# Mutating a minibinder against an archaeal helix-turn-helix protein

Target, an archaeal helix-turn-helix type 11 domain-containing protein (possibly one domain of it): MLISIKMNVETKLKIFGMINENDLIGLSIRSIMRKSGLPKSTIQDYVRGLENVGKIKRIIRRGKRYYVGSAHYIK

Starting design, a 71-residue minibinder: MSFEEIAEELAKENGRRINMKEAAEKVEDALRERGASEEVIRGASSQKSMPNIELNKFKPFLDFIAELAAQ

Here is the predicted structure of the unmutated complex.
């Protein structure tokens, strides 16, 4: 592994799409890892970026963290 | 063609479910027309393999691509 994954538009959109497609349920980091095949730290970086720009929201269900598209977020 | 017009056209042609291959192709064309970077165009191209999605899920996705293209 030469470097940490660069934040590029293609991967950012892929991860956003996975999360947004999964509507009300959202996805955990582990689920995003399985779907993308990307390392945990890479996914955490992309998810942090997406959250920072307001495209996804973190929710807690039964003590676990999930991410949903902001357009589908219901408090 | 504007991104808003693309969303409206796709909704009429596809109804509630958006064909992502068709949608991504239209977005690619619009991005090229506007001189968007190859990185953004590749981002749009990568969506051709996505499952077909509902219109309410497509619009946030399209908005994000438009924002990235404006950078």
């Amino acid at each position: 592994m030469l470097i940490s994954i660069k934040m590029n538009v293609e991967t950012k959109l892929k991860i956003f799409g996975m999360i947004n497609e999964n509507d009300l349920i959202g996805l955990s980091i582990r689920s995003i890892m399985r779907k993308s095949g990307l390392p945990k730290s890479t996914i955490q970086d992309y998810v942090r970026g997406l959250e920072n720009v307001g495209k996804i929201k973190r929710i807690i269900r039964r003590g676990k963290r999930y991410y949903v598209g902001s357009a589908h977020y219901i408090k | 063609m504007s991104f808003e017009e693309i969303a409206e056209e796709l909704a009429k042609e596809n109804g509630r479910r958006i064909n992502m291959k068709e949608a991504a192709e239209k977005v690619e064309d619009a991005l090229r027309e506007r001189g968007a970077s190859e990185e953004v165009i590749r981002g749009a191209s990568s969506q051709k393999s996505m499952p077909n999605i509902e219109l309410n899920k497509f619009k946030p996705f399209l908005d994000f691509i438009a924002e990235l293209a404006a950078q």

The site centred on the target's helical stretch from Val9 to Glu21, with Asp23, Leu50, Lys55, Ala71 and His72 nearby. The binder met it with helices 3 and 4 and the loop between them. All structures and outcomes here came from computational prediction, not measurement, and real binding may differ.

Mutations always refer to the binder. Each design was built on and compared with the working design, the highest ranked up to that point.

## 1. F61L

Phe61, on helix 4, lay against target Leu13 and Phe16. With leucine there, the design ranked higher and became the working design.

Leu61 kept only the Phe16 contact. On helix 3, Ser46 left target Glu10, Arg42 formed a salt bridge with it, and Gln47 hydrogen-bonded to the target's Leu13 backbone. The smaller hydrophobic side chain may have let that helix settle differently.

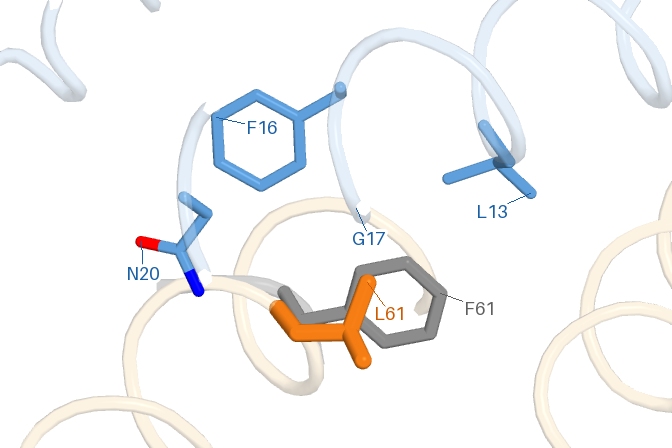
F61L, with the old side chain in gray, the new one in orange and target Leu13, Phe16, Gly17 and Asn20 in blue. Each close-up shows one of several predicted models, with close polar atoms joined by dashes; a bond that most other predictions lack is treated as absent in the text.

## 2. V40L and P60A

Val40, on helix 3, only grazed target Val9 and Leu13, while Pro60, on helix 4, rested on target Ala71. Predicted binding was greatly improved, and both mutations were carried forward.

Leu40 reached far enough to pack against Val9, whereas Ala60 made only glancing contacts. Better hydrophobic coverage could explain the gain, as could a more regular helix without proline; the two were not separated.

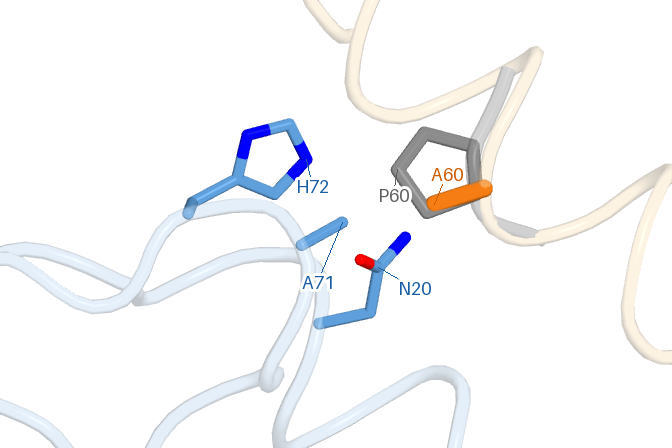
P60A beside target Asn20, Ala71 and His72.

## 3. L61N and E67H

On helix 4, Leu61 contacted target Phe16, and Glu67 formed a salt bridge with target Lys55. This design ranked lower and was set aside.

Asn61 hardly met the target, and His67 touched Lys55 without pairing charges. Binder Gln47 and Met50 also lost contacts. Either the polar residue beside an aromatic ring or the missing salt bridge could have been responsible.

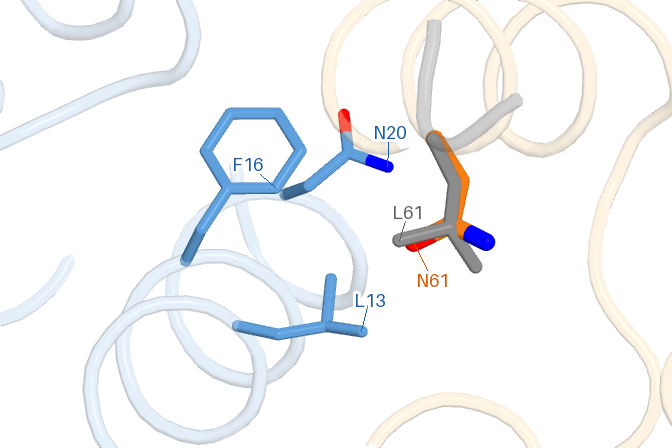
L61N near target Leu13, Phe16 and Asn20.

## 4. A30L

Ala30, on helix 2, had no lasting contact with the target. Predicted binding was essentially unchanged, and the working design stayed.

Leu30 was also away from the interface, so its extra hydrophobic surface presumably had nothing on the target to cover.

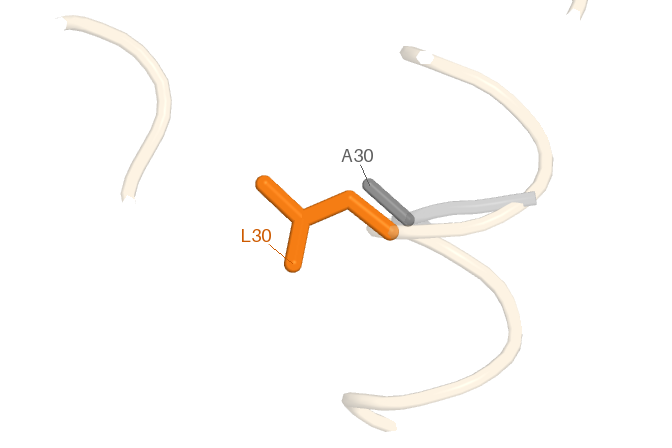
A30L, with no target residue close enough to be drawn.

## 5. E39W and N56R

In the working design, Glu39 on helix 3 only brushed target Asn8, Val9 and Glu10, and Asn56 on helix 4 skimmed target His72. The pair ranked about level and was not kept.

Trp39 lay against Asn8, while Arg56 gained a salt bridge to target Asp23 and a hydrogen bond to His72. These additions brought no net benefit, perhaps because exposed contacts at the rim compete with water.

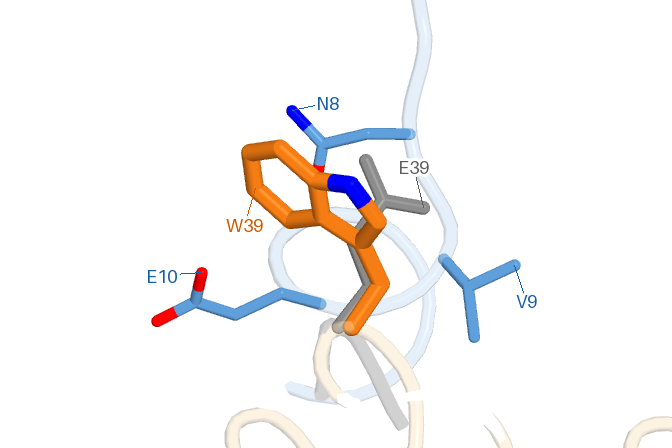
E39W beside target Asn8, Val9 and Glu10.

## 6. R42K and L68V

Arg42, on helix 3, packed and paired charges with target Glu10; Leu68, on helix 4, was then touching target Val9. Predicted binding was sharply reduced, so both mutations were dropped.

Lys42 still touched Glu10 but lost the salt bridge, and Val68 still met Val9. Lysine may have lacked arginine's reach and hydrogen-bonding geometry, or the shorter, beta-branched valine may have suited the helix poorly.

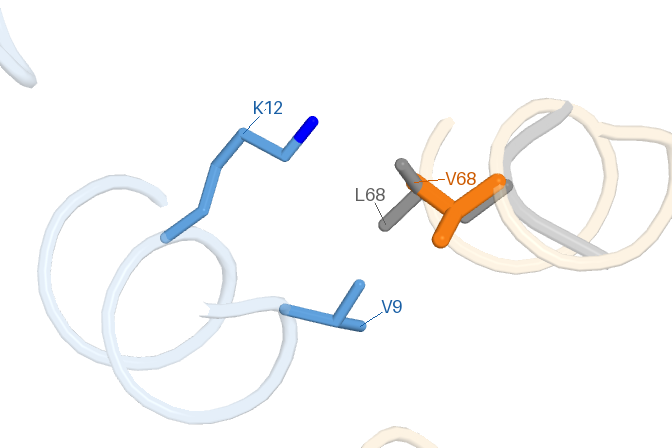
L68V near target Val9 and Lys12.

## 7. E54P

Glu54 sat in the loop before helix 4 and made no consistent target contact. The proline variant ranked higher and took over as the working design.

Pro54 did not engage the target either. However, binder Arg17 gained a salt bridge to target Asp23, and binder Lys57 shifted its packing from target Glu21 and Asp23 to Asn20, hydrogen-bonding to that residue's backbone. Proline restricts the backbone and may have held the loop in a more favorable shape.

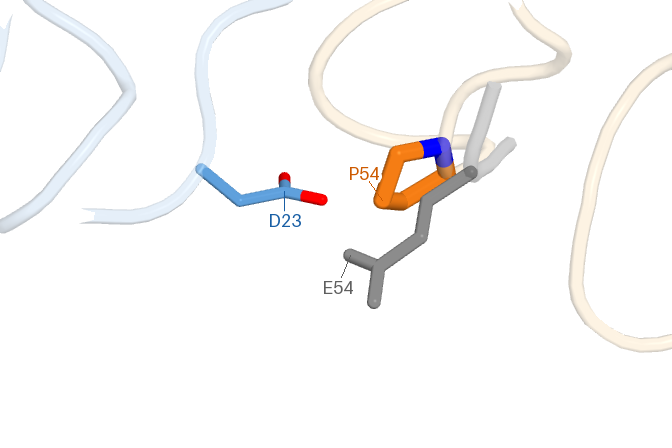
E54P with target Asp23.

## 8. G43L and F64D

Gly43, on helix 3, lay just within reach of target Glu10 and Leu13. Phe64, on helix 4, nestled among target Lys12, Leu13, Phe16, Leu50 and Lys55. The design ranked far lower and was discarded.

The model could not place the binder with confidence, so no new contacts could be assigned. Crowding at position 43 and a charge in the largely nonpolar pocket at 64 were both plausible causes.

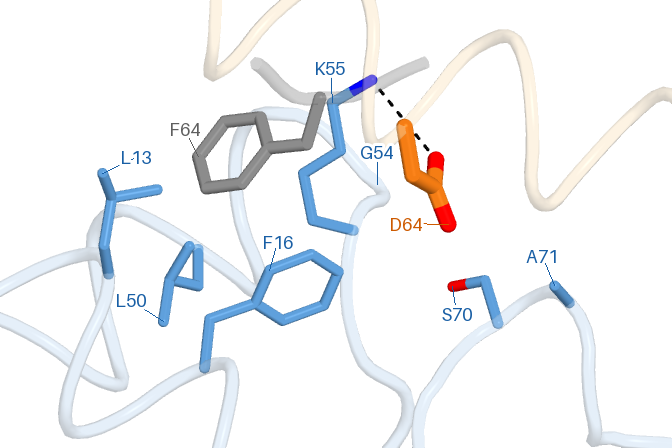
F64D with target residues including Leu13, Phe16, Leu50 and Lys55.

## 9. L61E and F64I

Leu61 and Phe64 both rested on target Phe16, with Phe64 also filling the adjoining pocket. Changing them together greatly reduced predicted binding, and neither change was retained.

Glu61 stayed against Phe16 and hydrogen-bonded to target Asn20, while Ile64 kept most pocket contacts but missed target Leu50. The cost of partly burying a carboxylate may have outweighed the new bond, although isoleucine could have contributed.

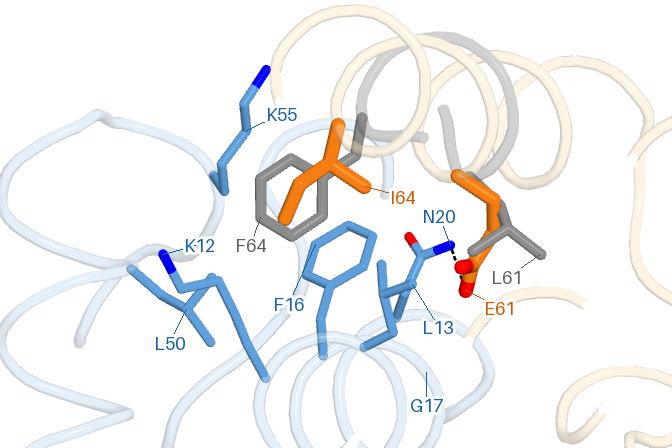
L61E and F64I among target Lys12, Leu13, Phe16, Asn20, Leu50 and Lys55.

## 10. K57V

Lys57, early in helix 4, hydrogen-bonded to target Asn20, Asn22 and His72 and formed a salt bridge with target Asp23. With valine, the design ranked much lower and was not pursued.

Val57 touched Asn20 and His72 but made none of those bonds, and binder Arg17 lost its own bridge to Asp23. This polar, acidic patch apparently needed a long side chain with a positively charged tip.

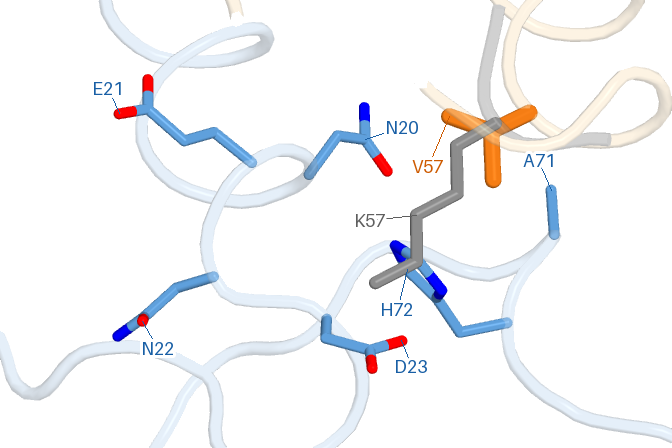
K57V near target Asn20, Glu21, Asn22, Asp23, Ala71 and His72.

## 11. G43I

Gly43 faced target Glu10 and Leu13 with minimal contact. Predicted binding was strongly reduced by isoleucine, so glycine stayed.

Ile43 packed against target Val9, Glu10 and Leu13, but binder Glu39 lost its packing on Asn8 and Val9 and its hydrogen bond to the Val9 backbone. The added bulk probably displaced helix 3, which would also fit the result with leucine in design 8.

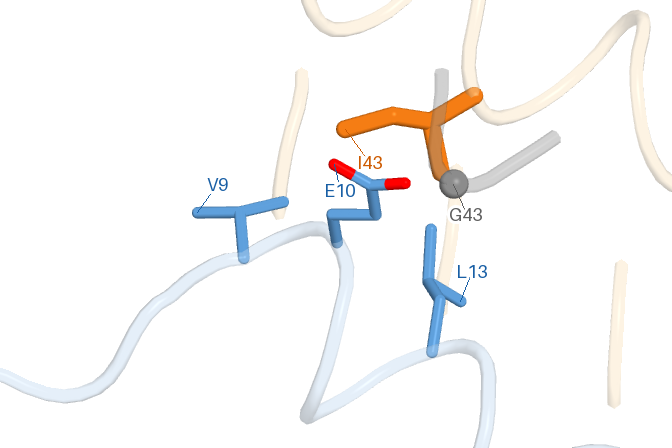
G43I facing target Val9, Glu10 and Leu13.

## 12. L40V and L68Y

Leu40 covered target Val9, and Leu68 now lay against target Leu13. The combination ranked far below the working design and was dropped.

Val40 again fell short of Val9. Tyr68 moved from Leu13 to Val9 and hydrogen-bonded to target Lys12. Giving up both leucine contacts probably cost more than this bond returned, but each mutation's share was unknown.

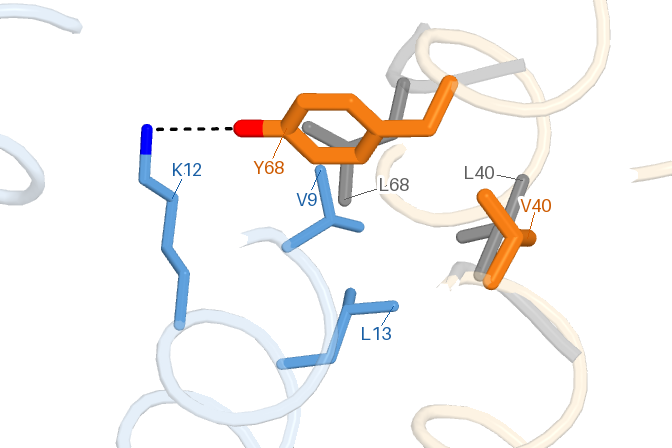
L40V and L68Y beside target Val9, Lys12 and Leu13.

## 13. L68N

Leu68, near the end of helix 4, packed against target Leu13. Asparagine reduced predicted binding and was not adopted.

Like tyrosine, Asn68 touched target Val9 and hydrogen-bonded to target Lys12 while leaving Leu13. Binder Glu39 also lost its bond to the Val9 backbone. Together with the valine and tyrosine designs, this suggested a preference for leucine's particular size and nonpolar shape.

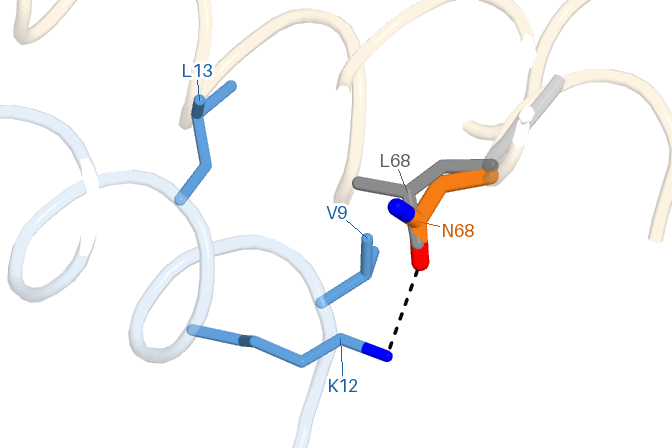
L68N near target Val9, Lys12 and Leu13.

## 14. L40F and A44F

On helix 3, Leu40 contacted target Val9, and Ala44 scarcely reached target Leu13. The double mutant ranked much lower, leaving the working design in place.

The phenylalanines added no target contacts. Meanwhile, binder Glu39 lost its bond to the Val9 backbone, and binder Arg17 its bridge to target Asp23. One or both rings may have disturbed the packing of the binder's own helices.

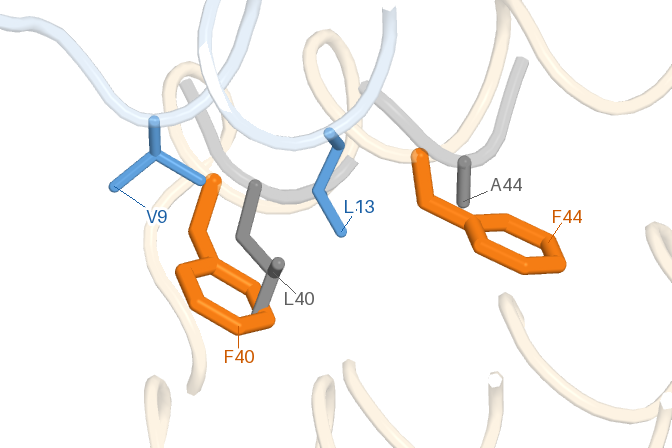
L40F and A44F with target Val9 and Leu13.

## 15. I53R

Ile53, in the loop before helix 4, leaned on target Glu21. Predicted binding was greatly reduced with arginine, and isoleucine was retained.

Arg53 touched Glu21 but formed no salt bridge, despite the opposite charges. Binder Leu61 gained contact with target Leu13, while Glu39 and Lys57 each lost a hydrogen bond to the target backbone. Isoleucine may have supported the loop's shape, though the local contacts did not explain so large a drop.

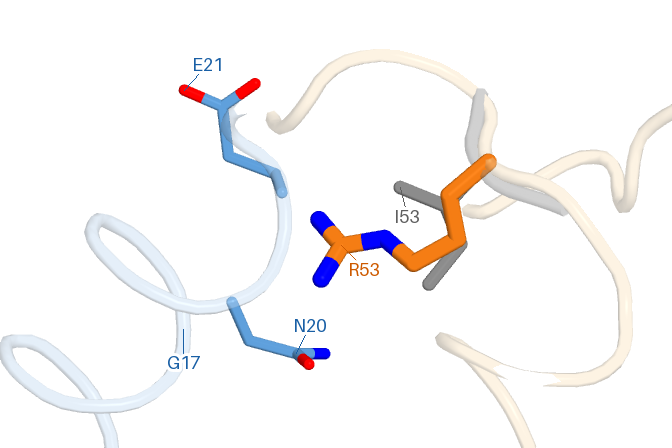
I53R near target Gly17, Asn20 and Glu21.

## 16. E39G and F64M

Glu39 lay along target Asn8, Val9 and Glu10 and hydrogen-bonded to the Val9 backbone, while Phe64 occupied the pocket beside target Phe16. The ranking hardly moved, and the mutations were not carried forward.

Gly39 gave up nearly all contact, and Met64 kept the pocket contacts except target Leu13. Flexible, nonpolar methionine seemed an adequate substitute. Unless the effects cancelled, Glu39 contributed little, and its lost contacts in earlier designs signalled a shifted pose more than they caused the declines.

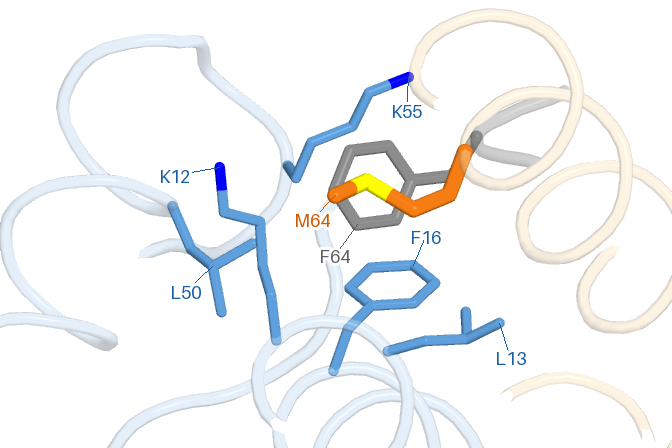
F64M among target Lys12, Leu13, Phe16, Leu50 and Lys55.

## 17. F64T

Phe64 spanned target Lys12, Leu13, Phe16, Leu50 and Lys55. With threonine, predicted binding was about the same, and the working design stood.

Thr64 touched only Phe16 and Lys55, and binder Glu39 lost contacts too, so the contacts did not explain this tolerance. A large ring was apparently unnecessary, which pointed suspicion at L61E in design 9 without proving it.

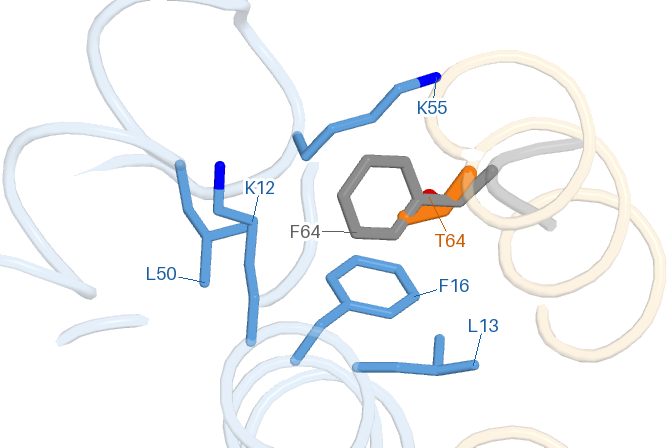
F64T with target Lys12, Leu13, Phe16, Leu50 and Lys55.

## The final design

Design 7 was the best overall, carrying V40L, E54P, P60A and F61L. It ranked far higher than the start, with a confidently predicted interface.

Final sequence: MSFEEIAEELAKENGRRINMKEAAEKVEDALRERGASEELIRGASSQKSMPNIPLNKFKALLDFIAELAAQ

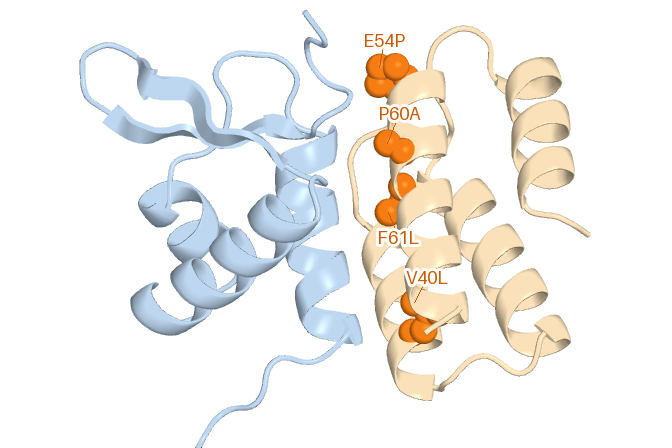
The final complex, with the target in pale blue, the binder in pale orange and the side chains that differ from the start as orange spheres.

## What the predictions favored

The predictions favored medium-sized aliphatic side chains over the target's Val9, Leu13 and Phe16: leucine at binder positions 40, 61 and 68, alongside the untested Ile65. Position 64 made broad contact as phenylalanine but accepted methionine or threonine, and position 39 also appeared permissive.

Around this nonpolar patch, the clearest requirement was Lys57, reaching target Asp23 and its polar neighbors. The Arg42 bridge to target Glu10 and the Glu67 bridge to target Lys55 seemed worth keeping, although neither was tested alone. The loop did best with Ile53 and Pro54, and Ala60 accompanied Leu40 in the largest gain.

The predictions argued against bulk at Gly43 and, less directly, against aromatic rings at 40 and 44 together or polar residues at 61. Trading leucine packing for a hydrogen bond at 68 was also disfavored, as was arginine at 53, even beside an acidic target residue.